The target is a bacterial winged helix-turn-helix domain-containing protein.

Target sequence: MSYAEFKSAIQHHLRKNRQGATWVELREALALPYDRACPEWTRRLEEEIGLVRRKGSGRALVWVLSSSSAAPSRAPQT

Starting nanobody, numbered sequentially along its chain: QVQLVESGGGLVQAGGSLRLSCAASGITVSTNNMGWYRQAPGKERELVAGIDSGGSSTYYADSVKGRFTISRDNAKNTVYLQMNSLKPEDTAVYYCAAFSFSYGFKRYWGQGTQVTVSS

The predicted pose of the binder on its target:
Amino acid sequence: MSYAEFKSAIQHHLRKNRQGATWVELREALALPYDRACPEWTRRLEEEIGLVRRKGSGRALVWVLSSSSAAPSRAPQT
Amino acid sequence: QVQLVESGGGLVQAGGSLRLSCAASGITVSTNNMGWYRQAPGKERELVAGIDSGGSSTYYADSVKGRFTISRDNAKNTVYLQMNSLKPEDTAVYYCAAFSFSYGFKRYWGQGTQVTVSS
């Protein structure tokens, strides 16, 4: 599959499932034929659609779309 | 109209082999992601093997790696699952699935074929 197809599928699914999904859940729901997400494609999603991958209650990272832009935060305060 | 028709299931002894076929119509197997899922009684349906639209990438669940092989025949518009060294734990209904990006990210299912592995 192309990156464009992958991006559209991930974005479409996560917009409908705002609680997020693990890679295994995405693979199951979207019939993705990959053992793991390509690191380059994952990085591009983080930049292009606001993908965030964070620790959930389990061992796997949870993929979620952030409503916040990917703009750099201000310098940390105390 | 998209149709996926599985065949090749049956009863087999442990250690045996089966080849499942999924004949597709209304959708092209070489331009869509194709997968084999299974569902054992009382369990959730799980993705067992997948092949991407280009055919260059395949996925296998850990429980079947080295025993199962997904392949396709573009001329026959058919996807296969070769299942070797079968175990009683492989007993399930096996479903063919197609994921289409051209029709709103829709997944299509076949009717399923029963595989029963006796010890």

Nothing here is measured in a lab: the structures are predictions, and each outcome is judged from the computed interface.

What happens when F99L puts leucine in place of a phenylalanine in the binder's CDR3?

The mutant ranks about the same as the starting design, and the swap is not kept. Leu99 rests against the target's Leu30 just as Phe99 does, which suggests that this hydrophobic contact does not need an aromatic ring.

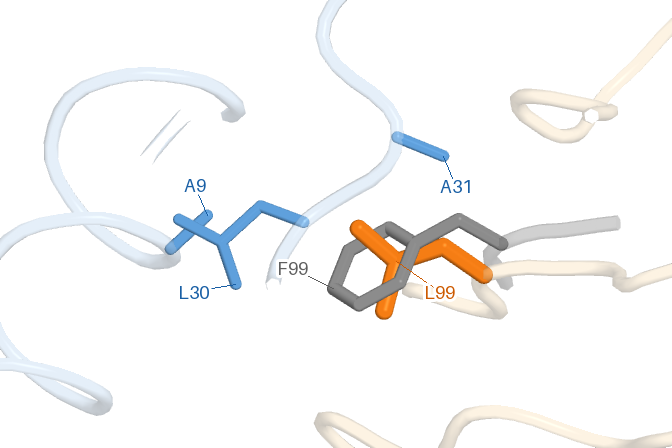
F99L is shown with the old side chain in gray, the new one in orange, and target residues Ala9, Leu30 and Ala31 in blue. Dashes in these pictures mark polar contacts in a single prediction; the text follows the consensus of the predictions, so the two can differ.

How does the design respond to S57T, in CDR2?

Its ranking is essentially unchanged, so the starting design stays. Ser57 lies against the target's Tyr34, while threonine, with its extra methyl group, meets both Pro33 and Tyr34. The added contact brings no clear benefit.

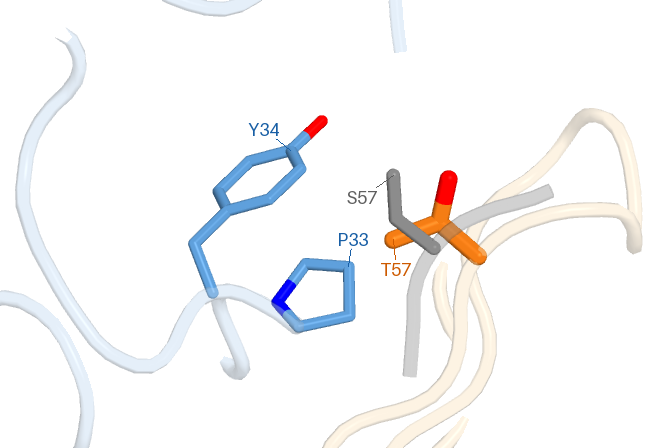
S57T is shown beside target residues Pro33 and Tyr34.

What about tryptophan in CDR3, with F99W?

This mutant ranks far worse. Where Phe99 sits against the target's Leu30, tryptophan leaves the binder without a reliable predicted placement. Since leucine is tolerated, the double ring is probably too bulky for the space.

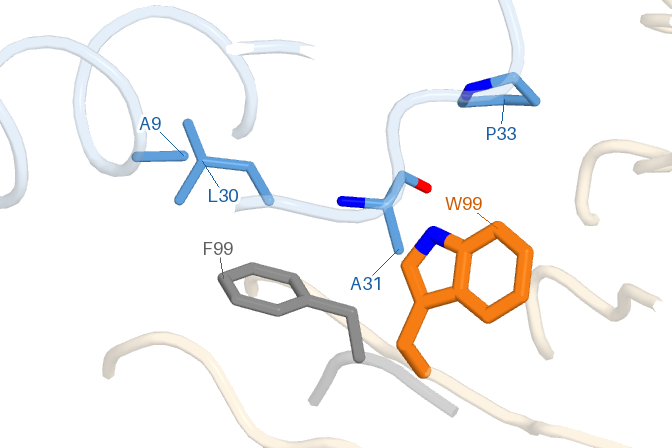
F99W is shown with target residues Ala9, Leu30, Ala31 and Pro33.

What does N32Y, from asparagine to tyrosine in CDR1, do?

It ranks far better and becomes the best design so far, so later mutants carry it. Neither Asn32 nor Tyr32 keeps up a contact with the target. The changes appear in CDR3, where the binder's Phe101 gains a backbone hydrogen bond to target Ser8 and a contact with target Leu30, while the binder's Arg107 loses its hydrogen bond to the backbone of target Ala29. Tyrosine may help settle CDR3 into a more suitable shape, though that is an inference.

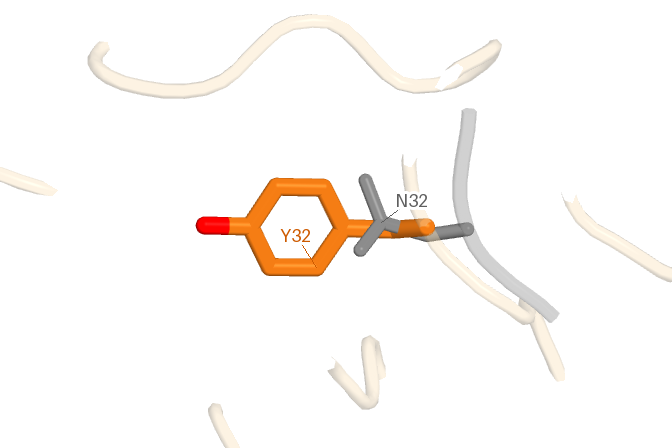
N32Y is shown with no target residue near enough to be drawn.

With Tyr32 in place, how does F99V fare?

It ranks worse than the best design so far. Val99 meets the target's Leu30 and Ala31, as Phe99 does in this design, but the binder's framework loses contacts: Tyr37 with target Ala31, and Leu47 with target Glu28 and Ala31. Binder Arg107 regains its bond to the backbone of target Ala29, apparently without making up the difference. Valine is shorter than leucine and branches nearer the backbone, so it may change how the neighboring framework sits.

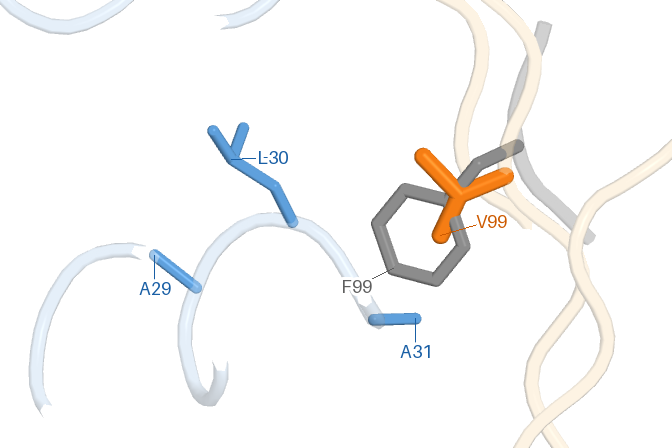
F99V is shown with target residues Ala29, Leu30 and Ala31.

What comes of N33Y, a second tyrosine in CDR1?

The result ranks far worse. Asn33 only brushes the target's Met1, Ala31 and Pro33, and with tyrosine there the prediction finds no convincing arrangement of the complex. Unlike position 32, this one is already within reach of the target, so a large ring probably crowds the interface.

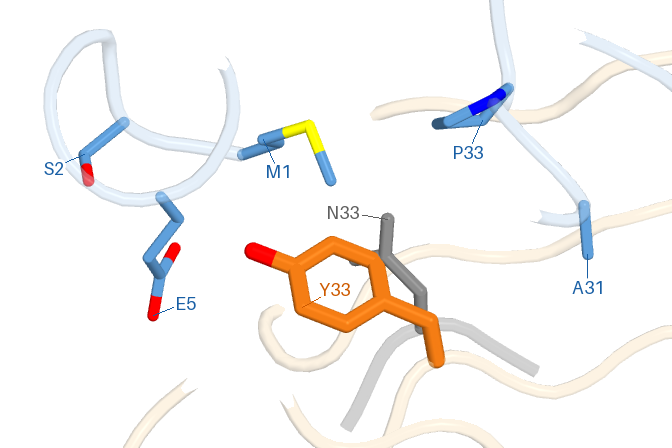
N33Y is shown with target residues Met1, Ser2, Glu5, Ala31 and Pro33.

How does an aromatic ring in CDR2, from S57F, compare?

It ranks far worse than the best design so far. Ser57 now nestles against the target's Pro33 and Tyr34, whereas the mutant cannot be placed with confidence. Phenylalanine often pairs well with proline and tyrosine, but here there seems to be room only for something about the size of serine or threonine.

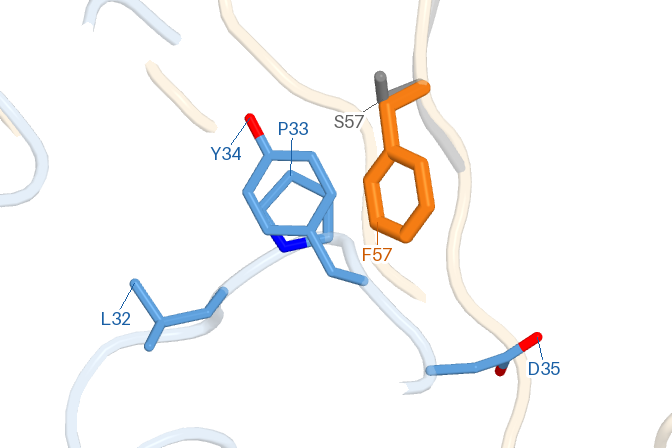
S57F is laid onto the earlier design's pose, with target residues Leu32, Pro33, Tyr34 and Asp35.

What if D52N turns a CDR2 aspartate into its neutral amide?

The mutant ranks far worse. Asp52 hydrogen-bonds to the backbone of the target's Met1 and lies against its Pro33, but with Asn52 no dependable complex emerges. The two side chains are almost the same size, which points to chemistry as the cause. A negative carboxylate, with two oxygens to accept hydrogen bonds, may be what suits the start of the target chain.

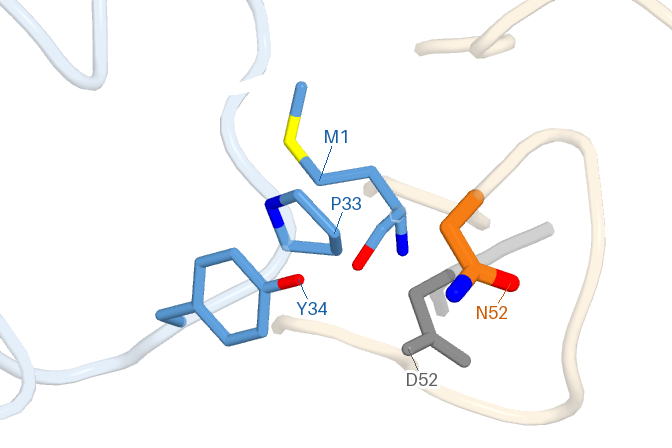
D52N is shown with target residues Met1, Pro33 and Tyr34.

Where does I51L, which moves a side-chain branch in CDR2, leave the design?

It ranks about level with the best design so far and is not carried forward. Ile51 grazes the target's Pro33, and Leu51 has no consistent contact with the target. That faint touch appears to contribute little.

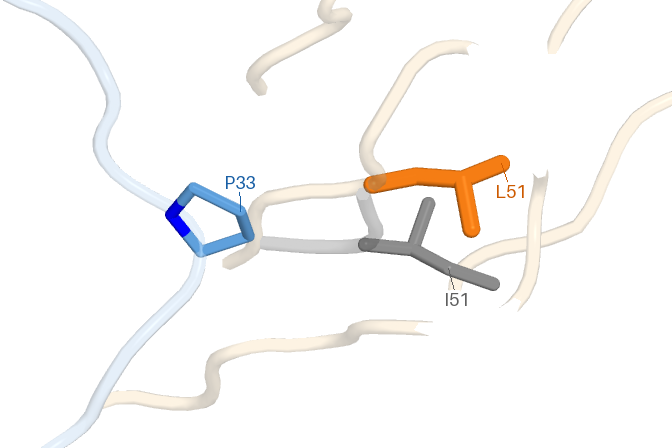
I51L is shown near the target's Pro33.

What is the effect of G54E, which gives a CDR2 glycine position an acidic side chain?

This mutant ranks better, and G54E joins N32Y in the best design so far. Gly54 makes no lasting contact with the target, while Glu54 just reaches its Met1. Extra negative charge near the target's amino terminus could be favorable, in keeping with the preference for Asp52 in the binder, but so light a contact does not establish the reason.

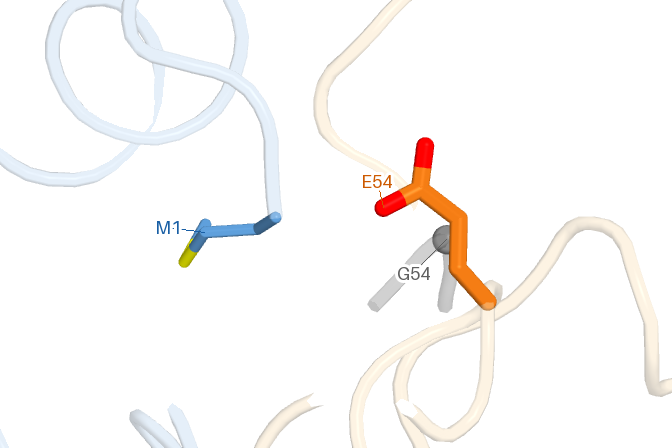
G54E is shown near the target's Met1.

How does this design take F101N, a polar swap in CDR3?

It ranks far worse. Phe101 lies across the target's Met1, Glu5, Ala9 and Leu30 and makes a backbone hydrogen bond to its Ser8. With asparagine, the binder's position becomes uncertain. A small polar amide presumably cannot cover the surface that the phenyl ring fits.

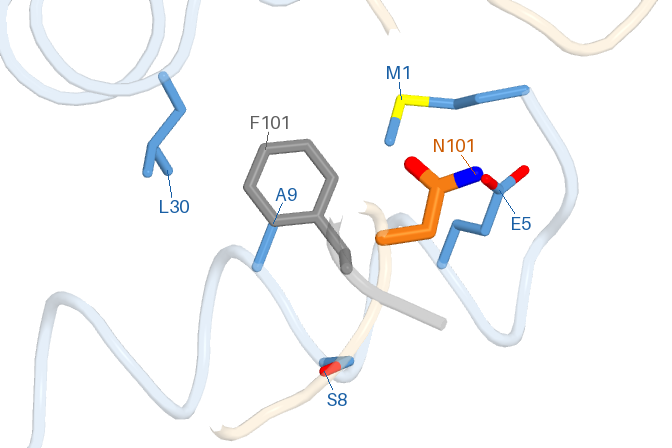
F101N is laid onto the earlier design's pose, with target residues Met1, Glu5, Ser8, Ala9 and Leu30.

And what of I51Y, back in CDR2?

Tyrosine here ranks far worse. Ile51 has only a glancing contact with the target's Pro33, yet the mutant yields no trustworthy pose. Leucine gives up that contact at no evident cost, so bulk or polarity is a likelier cause. This position usually points into a nanobody's core, where tyrosine could distort the base of CDR2.

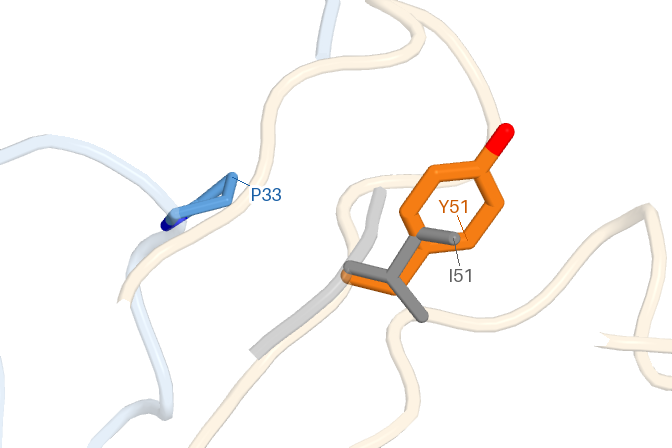
I51Y is laid onto the earlier design's pose, with the target's Pro33.

What follows when F105T trades a CDR3 ring for threonine?

The ranking hardly moves, and Phe105 stays. Its ring leans on the target's His12, whereas Thr105 only skims Ala9, His12 and Leu30 of the target. Binder Arg107 also recovers its hydrogen bond to the backbone of target Ala29. Either the ring matters little or these new contacts offset its loss.

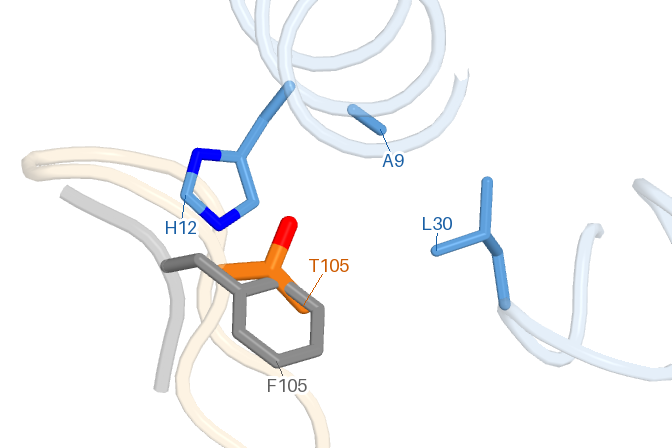
F105T is shown with target residues Ala9, His12 and Leu30.

How does G35Y, at the end of CDR1, turn out?

It ranks far worse than the best design so far. Gly35 is in slight contact with the target's Ala31, and the tyrosine mutant has no well-defined place on the target. Glycine's lack of a side chain probably leaves the space that lets this target loop approach.

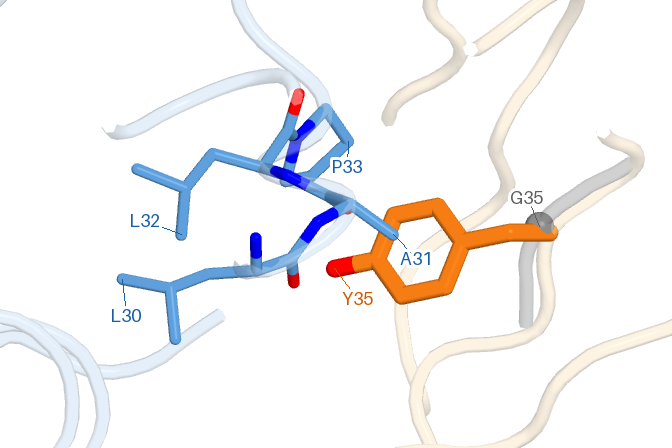
G35Y is shown with target residues Leu30, Ala31, Leu32 and Pro33.

What does leucine do in CDR3, as F105L?

The mutant ranks worse. Leu105 settles against the target's Leu30, replacing the contact that Phe105 makes with target His12. Losing the ring cannot be the whole explanation, because threonine is tolerated. Leucine may draw the loop toward a less suitable position, but the contacts leave this open.

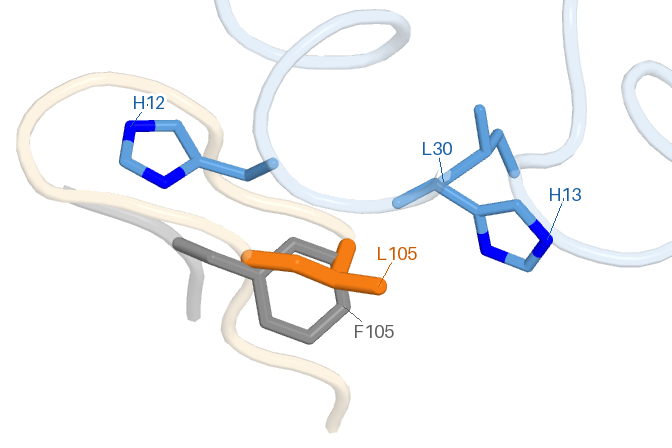
F105L is shown with target residues His12, His13 and Leu30.

What happens when S57P brings proline into CDR2?

The design ranks far worse. Ser57 fits against the target's Pro33 and Tyr34, while the proline mutant gives no credible model of the complex. Proline is fairly small, so the trouble may lie in the backbone, where it restricts rotation and removes a hydrogen-bond donor that serine and threonine both keep.

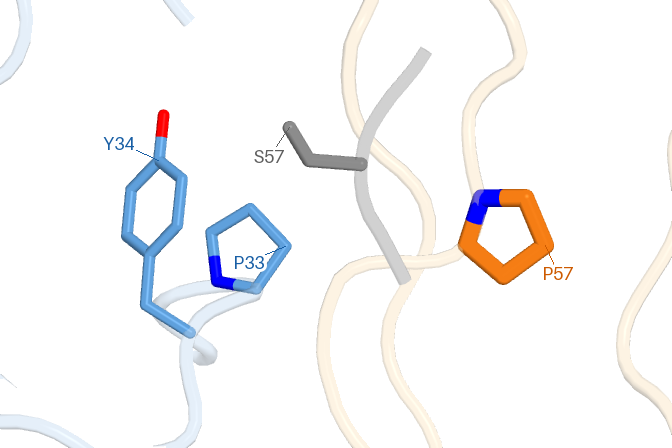
S57P is laid onto the earlier design's pose, with target residues Pro33 and Tyr34.

How does F101W, with its larger ring in CDR3, compare?

It ranks far worse. Trp101 still meets the target's Met1, Glu5, Ala9 and Leu30, but lacks the backbone hydrogen bond that Phe101 makes to target Ser8. Binder Asp52 also stops packing against target Met1, although binder Arg107 regains its bond to the backbone of target Ala29. The larger ring may shift the loop and disturb the fit around Met1. Together with F101N, this suggests a site closely matched to phenylalanine.

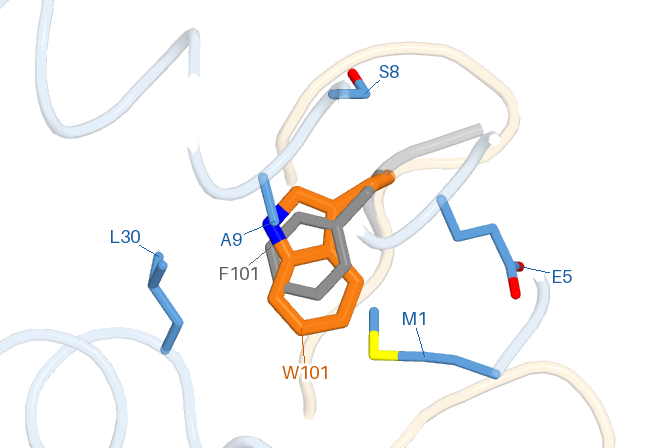
F101W is shown with target residues Met1, Glu5, Ser8, Ala9 and Leu30.

Which design comes out best overall?

It is the one carrying N32Y and G54E, which ranks far better than the starting nanobody and has a confidently predicted interface.

Its sequence is: QVQLVESGGGLVQAGGSLRLSCAASGITVSTYNMGWYRQAPGKERELVAGIDSEGSSTYYADSVKGRFTISRDNAKNTVYLQMNSLKPEDTAVYYCAAFSFSYGFKRYWGQGTQVTVSS

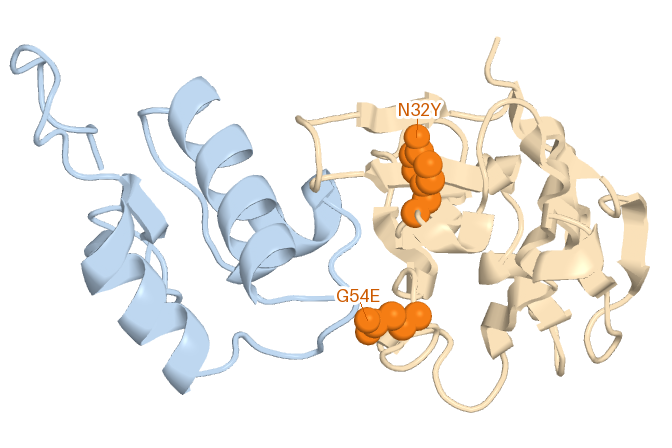
The whole final complex is shown with the target in pale blue, the binder in pale orange, and the side chains from N32Y and G54E as orange spheres.

What does this target want from a binder?

The predictions favor well-fitted hydrophobic side chains in CDR3, facing the target's helices. Binder position 101 does best with phenylalanine, which spans target Met1, Glu5, Ala9 and Leu30 and bonds through its backbone to Ser8. Position 99, against target Leu30 and Ala31, suits phenylalanine, and leucine does as well in the starting design. Binder Ser102 hydrogen-bonds to target Glu5, and Phe105 meets target His12, though threonine can stand in for it.

In CDR2, they favor aspartate at 52, bonded to the backbone of target Met1, glutamate nearby at 54, and a small residue such as serine or threonine at 57, beside target Pro33 and Tyr34. In CDR1 they favor tyrosine at 32, which seems to act indirectly.

The framework also carries part of the modelled interface, although no swap tests it. Binder Tyr37 hydrogen-bonds to the backbone of target Glu28 and Ala31, and Leu47 lies against target Arg27, Glu28 and Ala31. Binder Tyr59 hydrogen-bonds to target Arg27, and Lys65 forms a salt bridge with target Asp35.

The predictions disfavor added aromatic bulk at binder positions 33, 35, 51 and 57, tryptophan at 99 or 101, asparagine at 52 or 101, and proline at 57. Valine at 99 and leucine at 105 cost less but still rank worse. Both gains come from positions that begin without any steady target contact, so the results favor preserving the central contacts and exploring the loop positions around them.